A serine flanked by two glycines marks this site on the bacterial nucleoid-associated protein DSY81_02700. It sits in a short loop, beside strands and helices that mix charged and hydrophobic side chains. The binder is an antibody Fv. All structures here are computed, as is every verdict on whether a change strengthens, weakens or maintains binding.

Target: MSTGDLGGLFQQAQKMQKELKAVQEDLKQRTVLGESGSGLIKVYASGQQEVLKVEIDPEVVDPEDIEMLEDLVLVAVQQALEKAKELSDQETSRVTGGMSFPGMA

Starting design: VH: EVKLQESGGGLVQPGGSMKLSCVASGFDFTATELSWVRQSPEKGLEWVAEIMKYKKHIATHYAESVKGKFIISRDDSKSRLYLQMNSLRAEDTGIYYCVLWQHGPKANEYWGQGTSVTVSS VL: DIQLTQSPAFMAASPGEKVTITCSVSSSKKSDDNHWYQQKSETSPKPWIYGTDLLDSGVPVRFSGSGSGTSYSLTISSMEAEDAATYYCQQKSKKQYTFGGGTKLEIK

A model of the two together, with the target as the first chain:
């Protein structure tokens, strides 16, 4: 392997690192939606898995069955966070070609 | 494996009634949202109605074009979804699909193959 | 009430061409719940892209979705023969579901 081949590999790795950082900055601005109860509960999260907003339709609020509301909110939150993870994985894979780095999970 | 199969379509006269059925298998029916979507050459794909049941709570919603005419219902013991269609008109003609959305962290959406409804004299 | 307008209604593309299909939403209110379906002849629509830009299971990575607000798109980076189909966009809003009119994509 020549010195030029090693320098080319180093530049390629640095380019990928810059692109991965750009993906992470972009994900901060992305929003994903988790929902349950046919959209009666909606949870918004960022592409970095931060919960941003919860919307609850009064139709699903029953003071005599709060357990239902709790269950539906939990489902919507879990879905929002899972979509955020899937979005991050999808966008990262477009940069790495499917290669994983330690700590990217 | 989730499978959906519609039945009950056919030819019906304007003003008539018809009941569609959808049999579902391969999933926990009680943790699902169920809907009907229809397709025609004139209007393309058109959502018709949905029903969600969670424990004792039931929520139904209808497209404005069918509100008051169609009734969606489900029988969890038979894993069946129904659509009662009344006061049918020519614009209700189309292929009717049963659609299931499985609730959970990884939501999945399944479509049946459709049943044909023709409203014509 | 939300209306979805897809453009173009028809198009053809050669193998390897980039394809972009657009979906305009009539409301100015923000919505993050834009979806795409693929329908081939004599079959039911198949979920294809959900949440604006997430690929459904088994969808080739040459597909992508994007957009926000009133403008959304589906893109195929390099057309393949198997991509010939009709594509529908869908808006899911609280208690309201609306489909676009469809875009029929053919292979040259």
């Amino acid at each position: 392997m020549s010195t030029g081949d090693l320098g080319g590999l180093f530049q390629q790795a640095q380019k990928m690192q810059k692109e991965l950082k750009a993906v992470q900055e972009d994900l901060k601005q992305r929003t994903v939606l988790g929902e349950s109860g046919s959209g009666l509960i909606k949870v918004y999260a960022s592409g970095q898995q931060e919960v941003l907003k919860v919307e609850i339709d009064p139709e699903v609020v029953d003071p005599e069955d709060i357990e239902m509301l709790e269950d539906l909110v939990l489902v919507a939150v879990q879905q929002a966070l899972e979509k955020a993870k899937e979005l991050s994985d999808q966008e990262t894979s477009r940069v790495t070609g499917g290669m994983s780095f330690p700590g990217m999970a | 494996e989730v499978k959906l199969q519609e039945s009950g379509g056919g030819l019906v006269q304007p003003g008539g009634s018809m009941k569609l059925s959808c049999v579902a298998s391969g999933f926990d029916f009680t943790a699902t949202e169920l809907s009907w979507v229809r397709q025609s050459p004139e209007k393309g794909l058109e959502w018709v109605a949905e029903i969600m049941k969670y424990k004792k709570h039931i929520a139904t919603h209808y497209a404005e074009s069918v509100k008051g005419k169609f009734i969606i219902s489900r029988d969890d013991s038979k894993s069946r979804l129904y659509l009662q269609m009344n006061s049918l008109r020519a614009e209700d003609t189309g292929i009717y699909y049963c659609v299931l959305w499985q609730h959970g962290p990884k939501a999945n959406e399944y479509w049946g193959q459709g049943t044909s409804v023709t409203v014509s004299s | 009430d939300i209306q979805l307008t897809q453009s173009p209604a028809f198009m053809a593309a050669s193998p390897g061409e980039k394809v972009t299909i657009t979906c305009s939403v009539s409301s100015s209110k923000k919505s993050d719940d834009n979806h795409w379906y693929q329908q081939k002849s004599e079959t039911s629509p198949k979920p294809w892209i959900y949440g604006t830009d997430l690929l459904d299971s088994g969808v080739p990575v040459r597909f992508s979705g994007s957009g926000s607000g009133t403008s959304y798109s589906l893109t195929i980076s390099s057309m393949e023969a198997e991509d010939a189909a009709t594509y529908y966009c869908q808006q899911k809003s609280k208690k309201q579901y609306t489909f676009g009119g469809g875009t029929k994509l053919e292979i040259k």

HC and LC mark the binder's heavy and light chains, each numbered sequentially; unmarked residues belong to the target. Each candidate is made from, and compared with, the parent, the best design so far.

## Candidate 1

What do HC P105→A in CDR-H3 and LC S31→L in CDR-L1 do?

Result: The pair is predicted to be beneficial and becomes the parent. The proline only grazes Q78, Q79 and E82, and neither new residue holds a steady contact. Elsewhere, HC Y54 gains contacts with G37 and V75, while HC K55 loses its salt bridge to E67. Any benefit seems indirect.

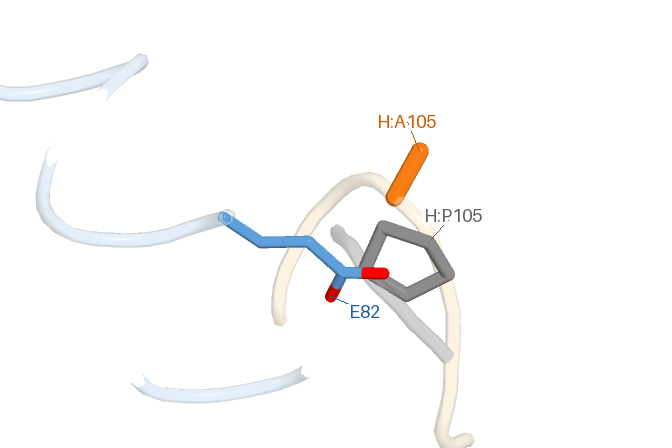
HC P105→A near E82, old binder overlaid on the new pose, with the old side chain gray, the new orange and target residues blue. Only one of the repeated predictions is pictured each time, with dashes for its possible hydrogen bonds; some don't hold up in repeat predictions, and the text doesn't count them.

## Candidate 2

How do HC H57→N in CDR-H2 and LC L55→F in CDR-L2 fare?

Result: This candidate scores far below the parent. Asparagine keeps the histidine's packing on M68 but loses its hydrogen bond and packing with D65. Phenylalanine retains a backbone hydrogen bond to Q90 and packs there, while neighboring LC L54 leaves E86. Either substitution could be responsible.

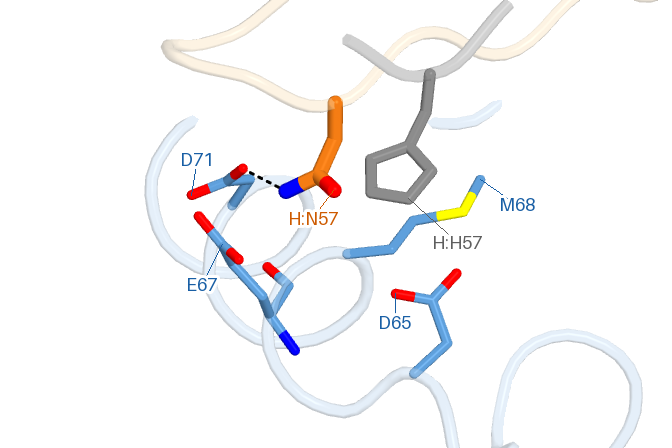
HC H57→N with D65, E67, M68 and D71.

## Candidate 3

What follows from LC D32→N in CDR-L1 and LC K95→G in CDR-L3?

Result: They are expected to hurt. Asparagine gives up the aspartate's salt bridge to K42 and hydrogen bond to Y44. Glycine keeps a backbone hydrogen bond with S38 but cannot replace the lysine's salt bridge to E59. Lost charge pairing is the likely cost.

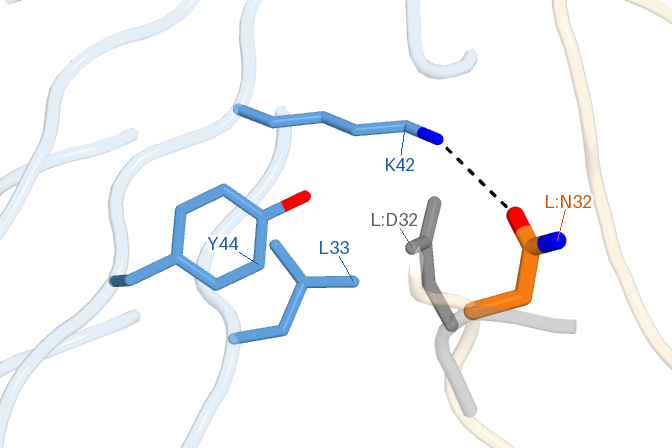
LC D32→N with L33, K42 and Y44.

## Candidate 4

What about framework LC Y50→R with LC K92→R in CDR-L3?

Result: The pair is predicted to be neutral, so the parent stays. LC 50 trades packing on K83 for a salt bridge to E86, perhaps an even exchange. LC 92 goes from brushing E35 to no steady contact.

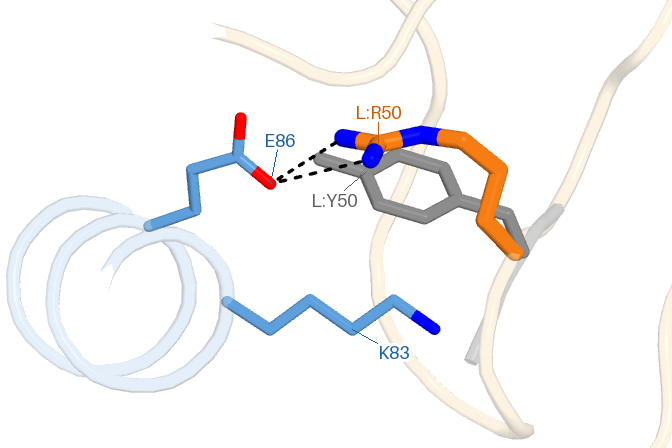
LC Y50→R with K83 and E86.

## Candidate 5

How do HC Y54→K in CDR-H2 and HC G104→L in CDR-H3 compare?

Result: They give a much poorer predicted binder. Tyrosine packs on L72 and V75 and hydrogen-bonds to the G37 backbone; lysine only packs on M68. Leucine, like the glycine, hardly meets the target. The pose shifts and HC K55 loses D71. A flexible lysine may cover this hydrophobic patch poorly, though the leucine could also strain its loop.

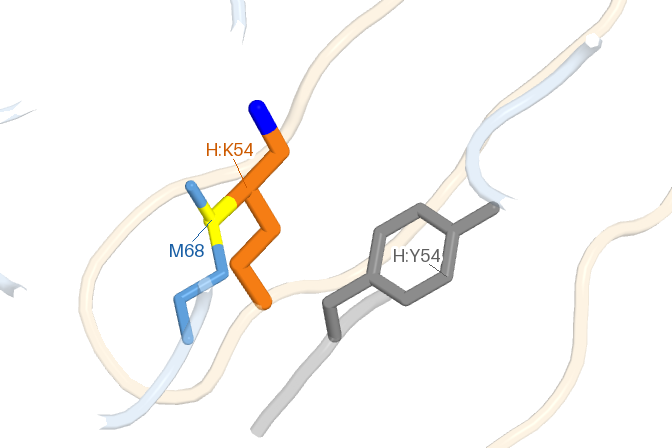
HC Y54→K near M68, with the old binder overlaid on the new pose.

## Candidate 6

What happens with LC D32→A and LC K94→P in CDR-L3?

Result: The candidate underperforms in silico. Alanine loses K42 and Y44, and proline replaces a salt bridge to D57 with glancing contacts around the S38 loop. Again, removing complementary charges probably matters.

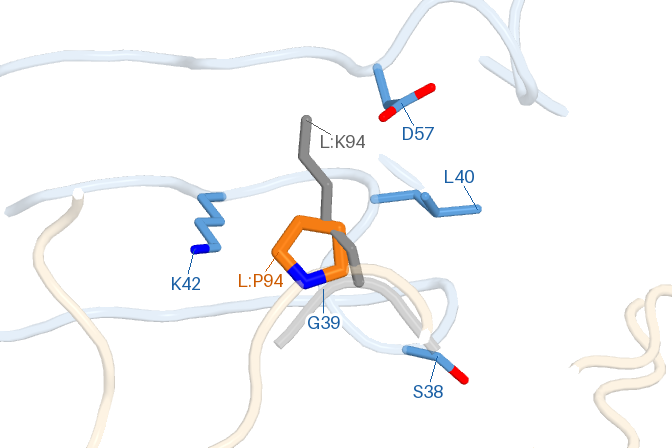
LC K94→P with S38, G39, L40, K42 and D57.

## Candidate 7

What comes of LC L54→Q in CDR-L2 and LC K92→I?

Result: These are predicted to be strongly deleterious. No reliable pose emerges, so the new contacts are unknown. The parent's leucine packs against K83, E86 and L87, where polar glutamine may fit poorly; the lysine only skims E35.

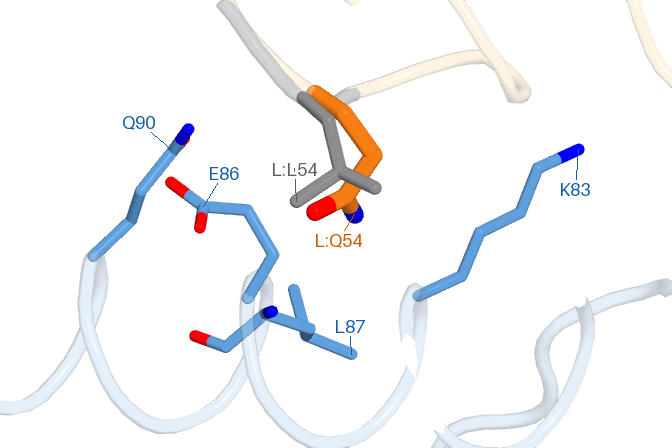
LC L54→Q overlaid on the parent's pose, with K83, E86, L87 and Q90.

## Candidate 8

How does LC L54→I fare alongside LC K94→T?

Result: The pair scores below the parent. Isoleucine keeps K83 and L87 but loses E86. Threonine exchanges the D57 salt bridge for a hydrogen bond to the G39 backbone. Altered branching, lost charge or both may be to blame.

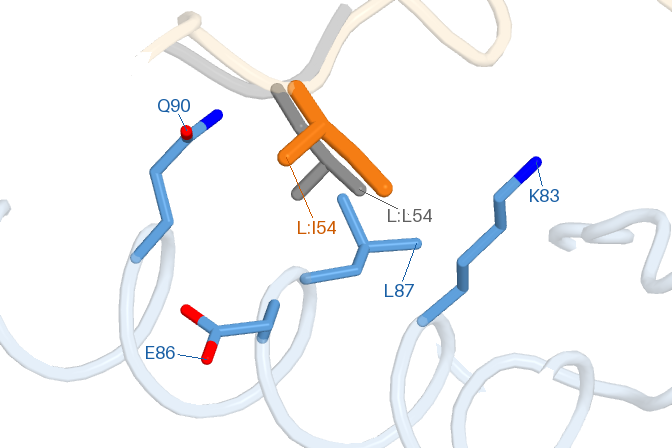
LC L54→I with K83, E86, L87 and Q90.

## Candidate 9

What do LC D32→Y and LC L54→F do?

Result: They are expected to hurt greatly, and the complex cannot be modelled with confidence. Tyrosine lacks the charge that pairs with K42, and phenylalanine may be too bulky where leucine meets the helix at L87.

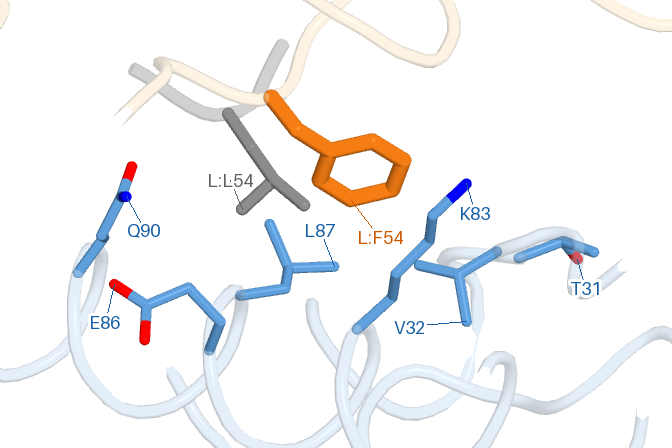
LC L54→F overlaid on the parent's pose, near K83, E86, L87 and Q90.

## Candidate 10

What about HC W101→K in CDR-H3 with LC D53→A in CDR-L2?

Result: This candidate outperforms in silico and becomes the parent. The tryptophan's packing on Q79 and the aspartate's salt bridge to R30 disappear. Lysine makes no steady contact, while alanine's backbone hydrogen-bonds to Q90. The pose shifts, moving HC Y54 from G37 and V75 toward M68 and D71. Reseating may explain the gain better than either residue's own contacts.

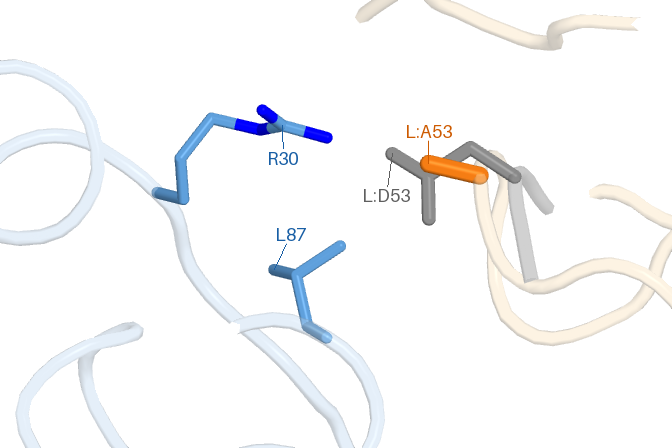
LC D53→A with R30 and L87.

## Candidate 11

How do HC Y54→F and HC G104→D compare?

Result: They score level with the parent, which stays. Phenylalanine loses M68 and the hydrogen bond to D71 but packs on D71, L72 and V75, suggesting the hydroxyl is dispensable. Aspartate preserves the glycine's backbone hydrogen bond to Q79.

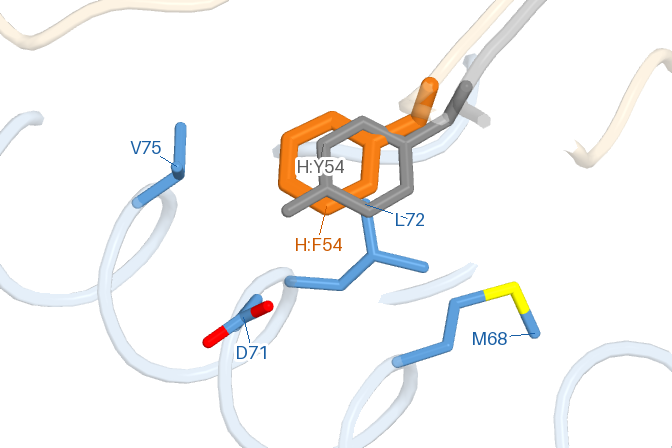
HC Y54→F with M68, D71, L72 and V75.

## Candidate 12

What follows from HC Y54→R and LC D33→E in CDR-L1?

Result: No change in binding is predicted. Arginine packs on L72 and forms a salt bridge to D71, which HC K55 gives up. Its flat guanidinium group may mimic a ring better than lysine can. Glutamate keeps the aspartate's packing on L33 and salt bridge to K83.

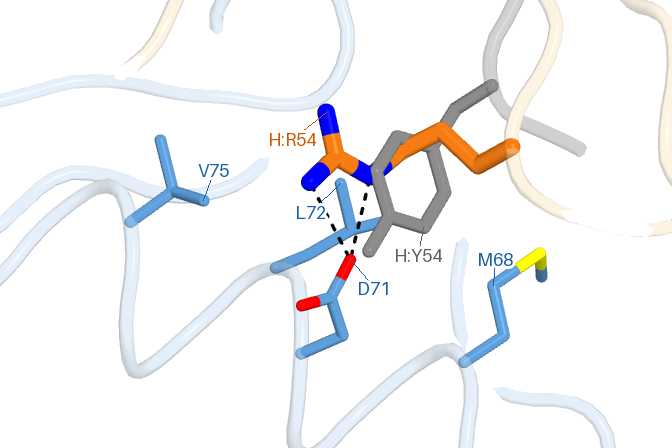
HC Y54→R with M68, D71, L72 and V75.

## Candidate 13

What happens with HC E50→S in CDR-H2 and HC A105→Y?

Result: The pair is expected neither to help nor to hurt. Serine loses only a faint contact with S38. Tyrosine packs on Q78 and E82 just as alanine does, so its bulk seems to add little.

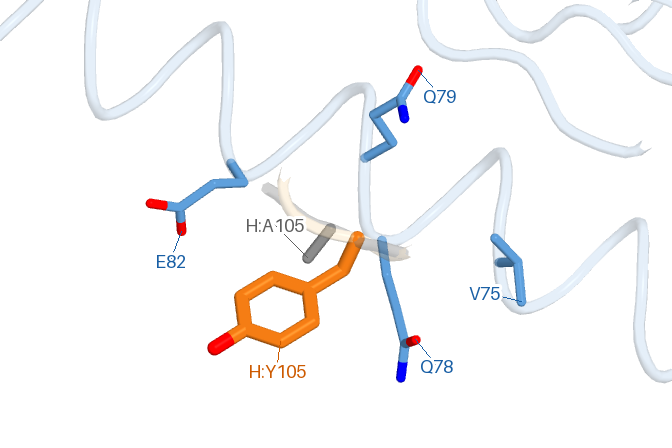
HC A105→Y with V75, Q78, Q79 and E82.

## Candidate 14

What do LC L31→P and LC D32→E do?

Result: This candidate matches the parent in silico. LC 31 stays off the target. Glutamate preserves the K42 salt bridge and adds a hydrogen bond to Y44. Set beside asparagine, alanine and tyrosine, this suggests that negative charge is what counts at LC 32.

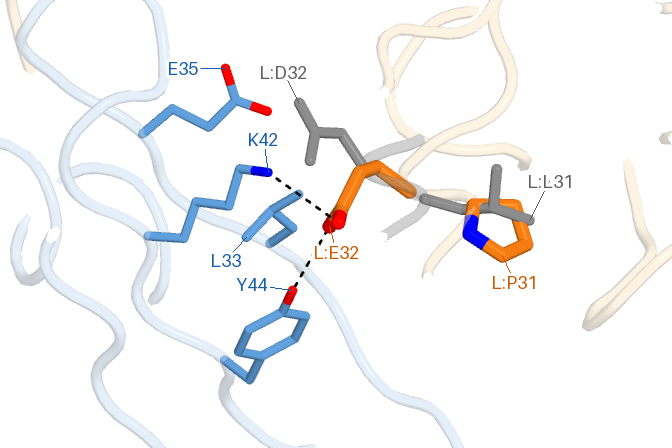
LC D32→E and LC L31→P with L33, E35, K42 and Y44.

## Candidate 15

How do HC Y54→I and LC A53→T fare?

Result: They make a poorer predicted binder. Isoleucine keeps L72 but loses M68 and D71, and CDR-H3 loses contacts with Q78, Q79 and E82. Threonine retains the backbone hydrogen bond to Q90. Hydrophobicity alone may not suffice at HC 54.

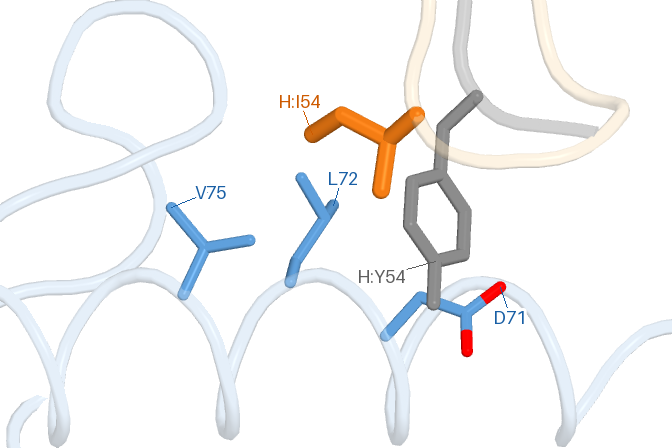
HC Y54→I with D71, L72 and V75, the old binder overlaid on the new pose.

## Candidate 16

What about HC E50→Q with LC L31→N?

Result: Their predicted effect is neutral. Glutamine grazes S38 as glutamate does, and LC 31 still has no steady partner. Both positions appear peripheral.

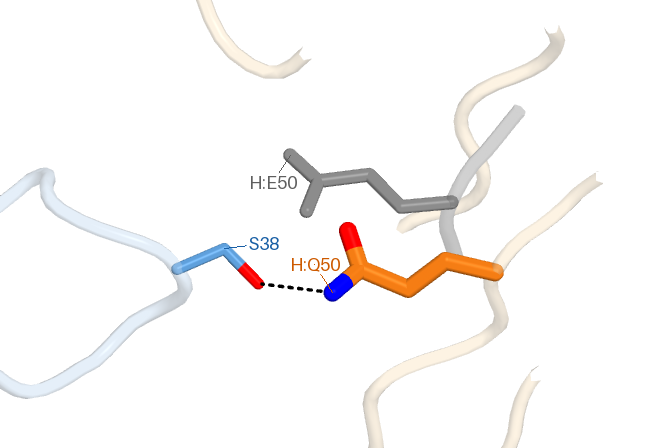
HC E50→Q beside S38.

## Candidate 17

What comes of HC M52→F and HC K55→R, both in CDR-H2?

Result: The candidate scores above the parent and replaces it. Phenylalanine keeps the methionine's contact with G37 and also reaches hydrophobic L72. The lysine forms salt bridges to E67 and D71; arginine pairs with D65 and E67 and packs on D65 and M68. Both plausibly contribute, but neither is tested alone.

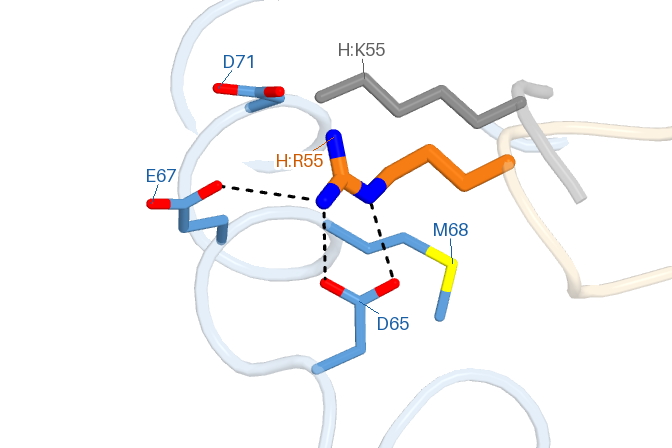
HC K55→R with D65, E67, M68 and D71.

## What the target wants

Candidate 17 is the best design, a far better predicted binder than the start, with a confidently modelled interface. It carries HC M52→F, K55→R, W101→K and P105→A, plus LC S31→L and D53→A.

Final design: VH: EVKLQESGGGLVQPGGSMKLSCVASGFDFTATELSWVRQSPEKGLEWVAEIFKYRKHIATHYAESVKGKFIISRDDSKSRLYLQMNSLRAEDTGIYYCVLKQHGAKANEYWGQGTSVTVSS VL: DIQLTQSPAFMAASPGEKVTITCSVSSSKKLDDNHWYQQKSETSPKPWIYGTALLDSGVPVRFSGSGSGTSYSLTISSMEAEDAATYYCQQKSKKQYTFGGGTKLEIK

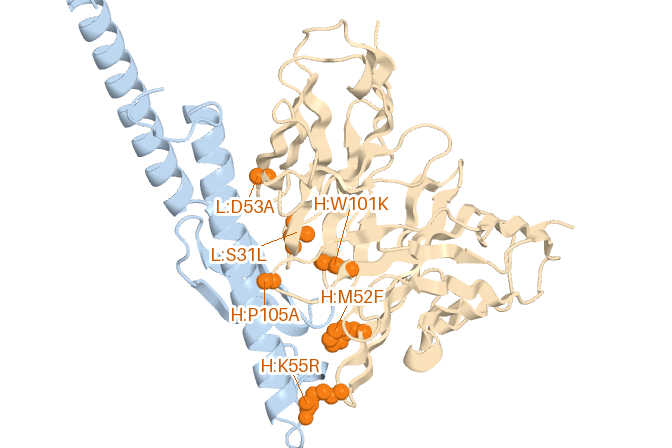
The final complex, target pale blue and binder pale orange, with side chains that differ from the start as orange spheres.

Because substitutions come in pairs, preferences at single positions are inferences. Around M68, D71 and L72, the predictions favor flat side chains: phenylalanine at HC 52, and tyrosine, phenylalanine or arginine at HC 54. Beside them, arginine at HC 55 suits acidic D65 and E67, with histidine retained at HC 57.

On the light chain, they favor acids at LC 32 and 33, facing K42 and K83, and lysines at LC 94 and 95, near D57 and E59. Leucine at LC 54 fits against K83, E86 and L87, with neighboring backbone groups bonding to Q90. LC 31, HC 50 and HC 105 appear tolerant.

The predictions argue against lysine or isoleucine at HC 54, removing the charges at LC 32, 94 or 95, replacing leucine at LC 54, and combining HC H57→N with LC L55→F.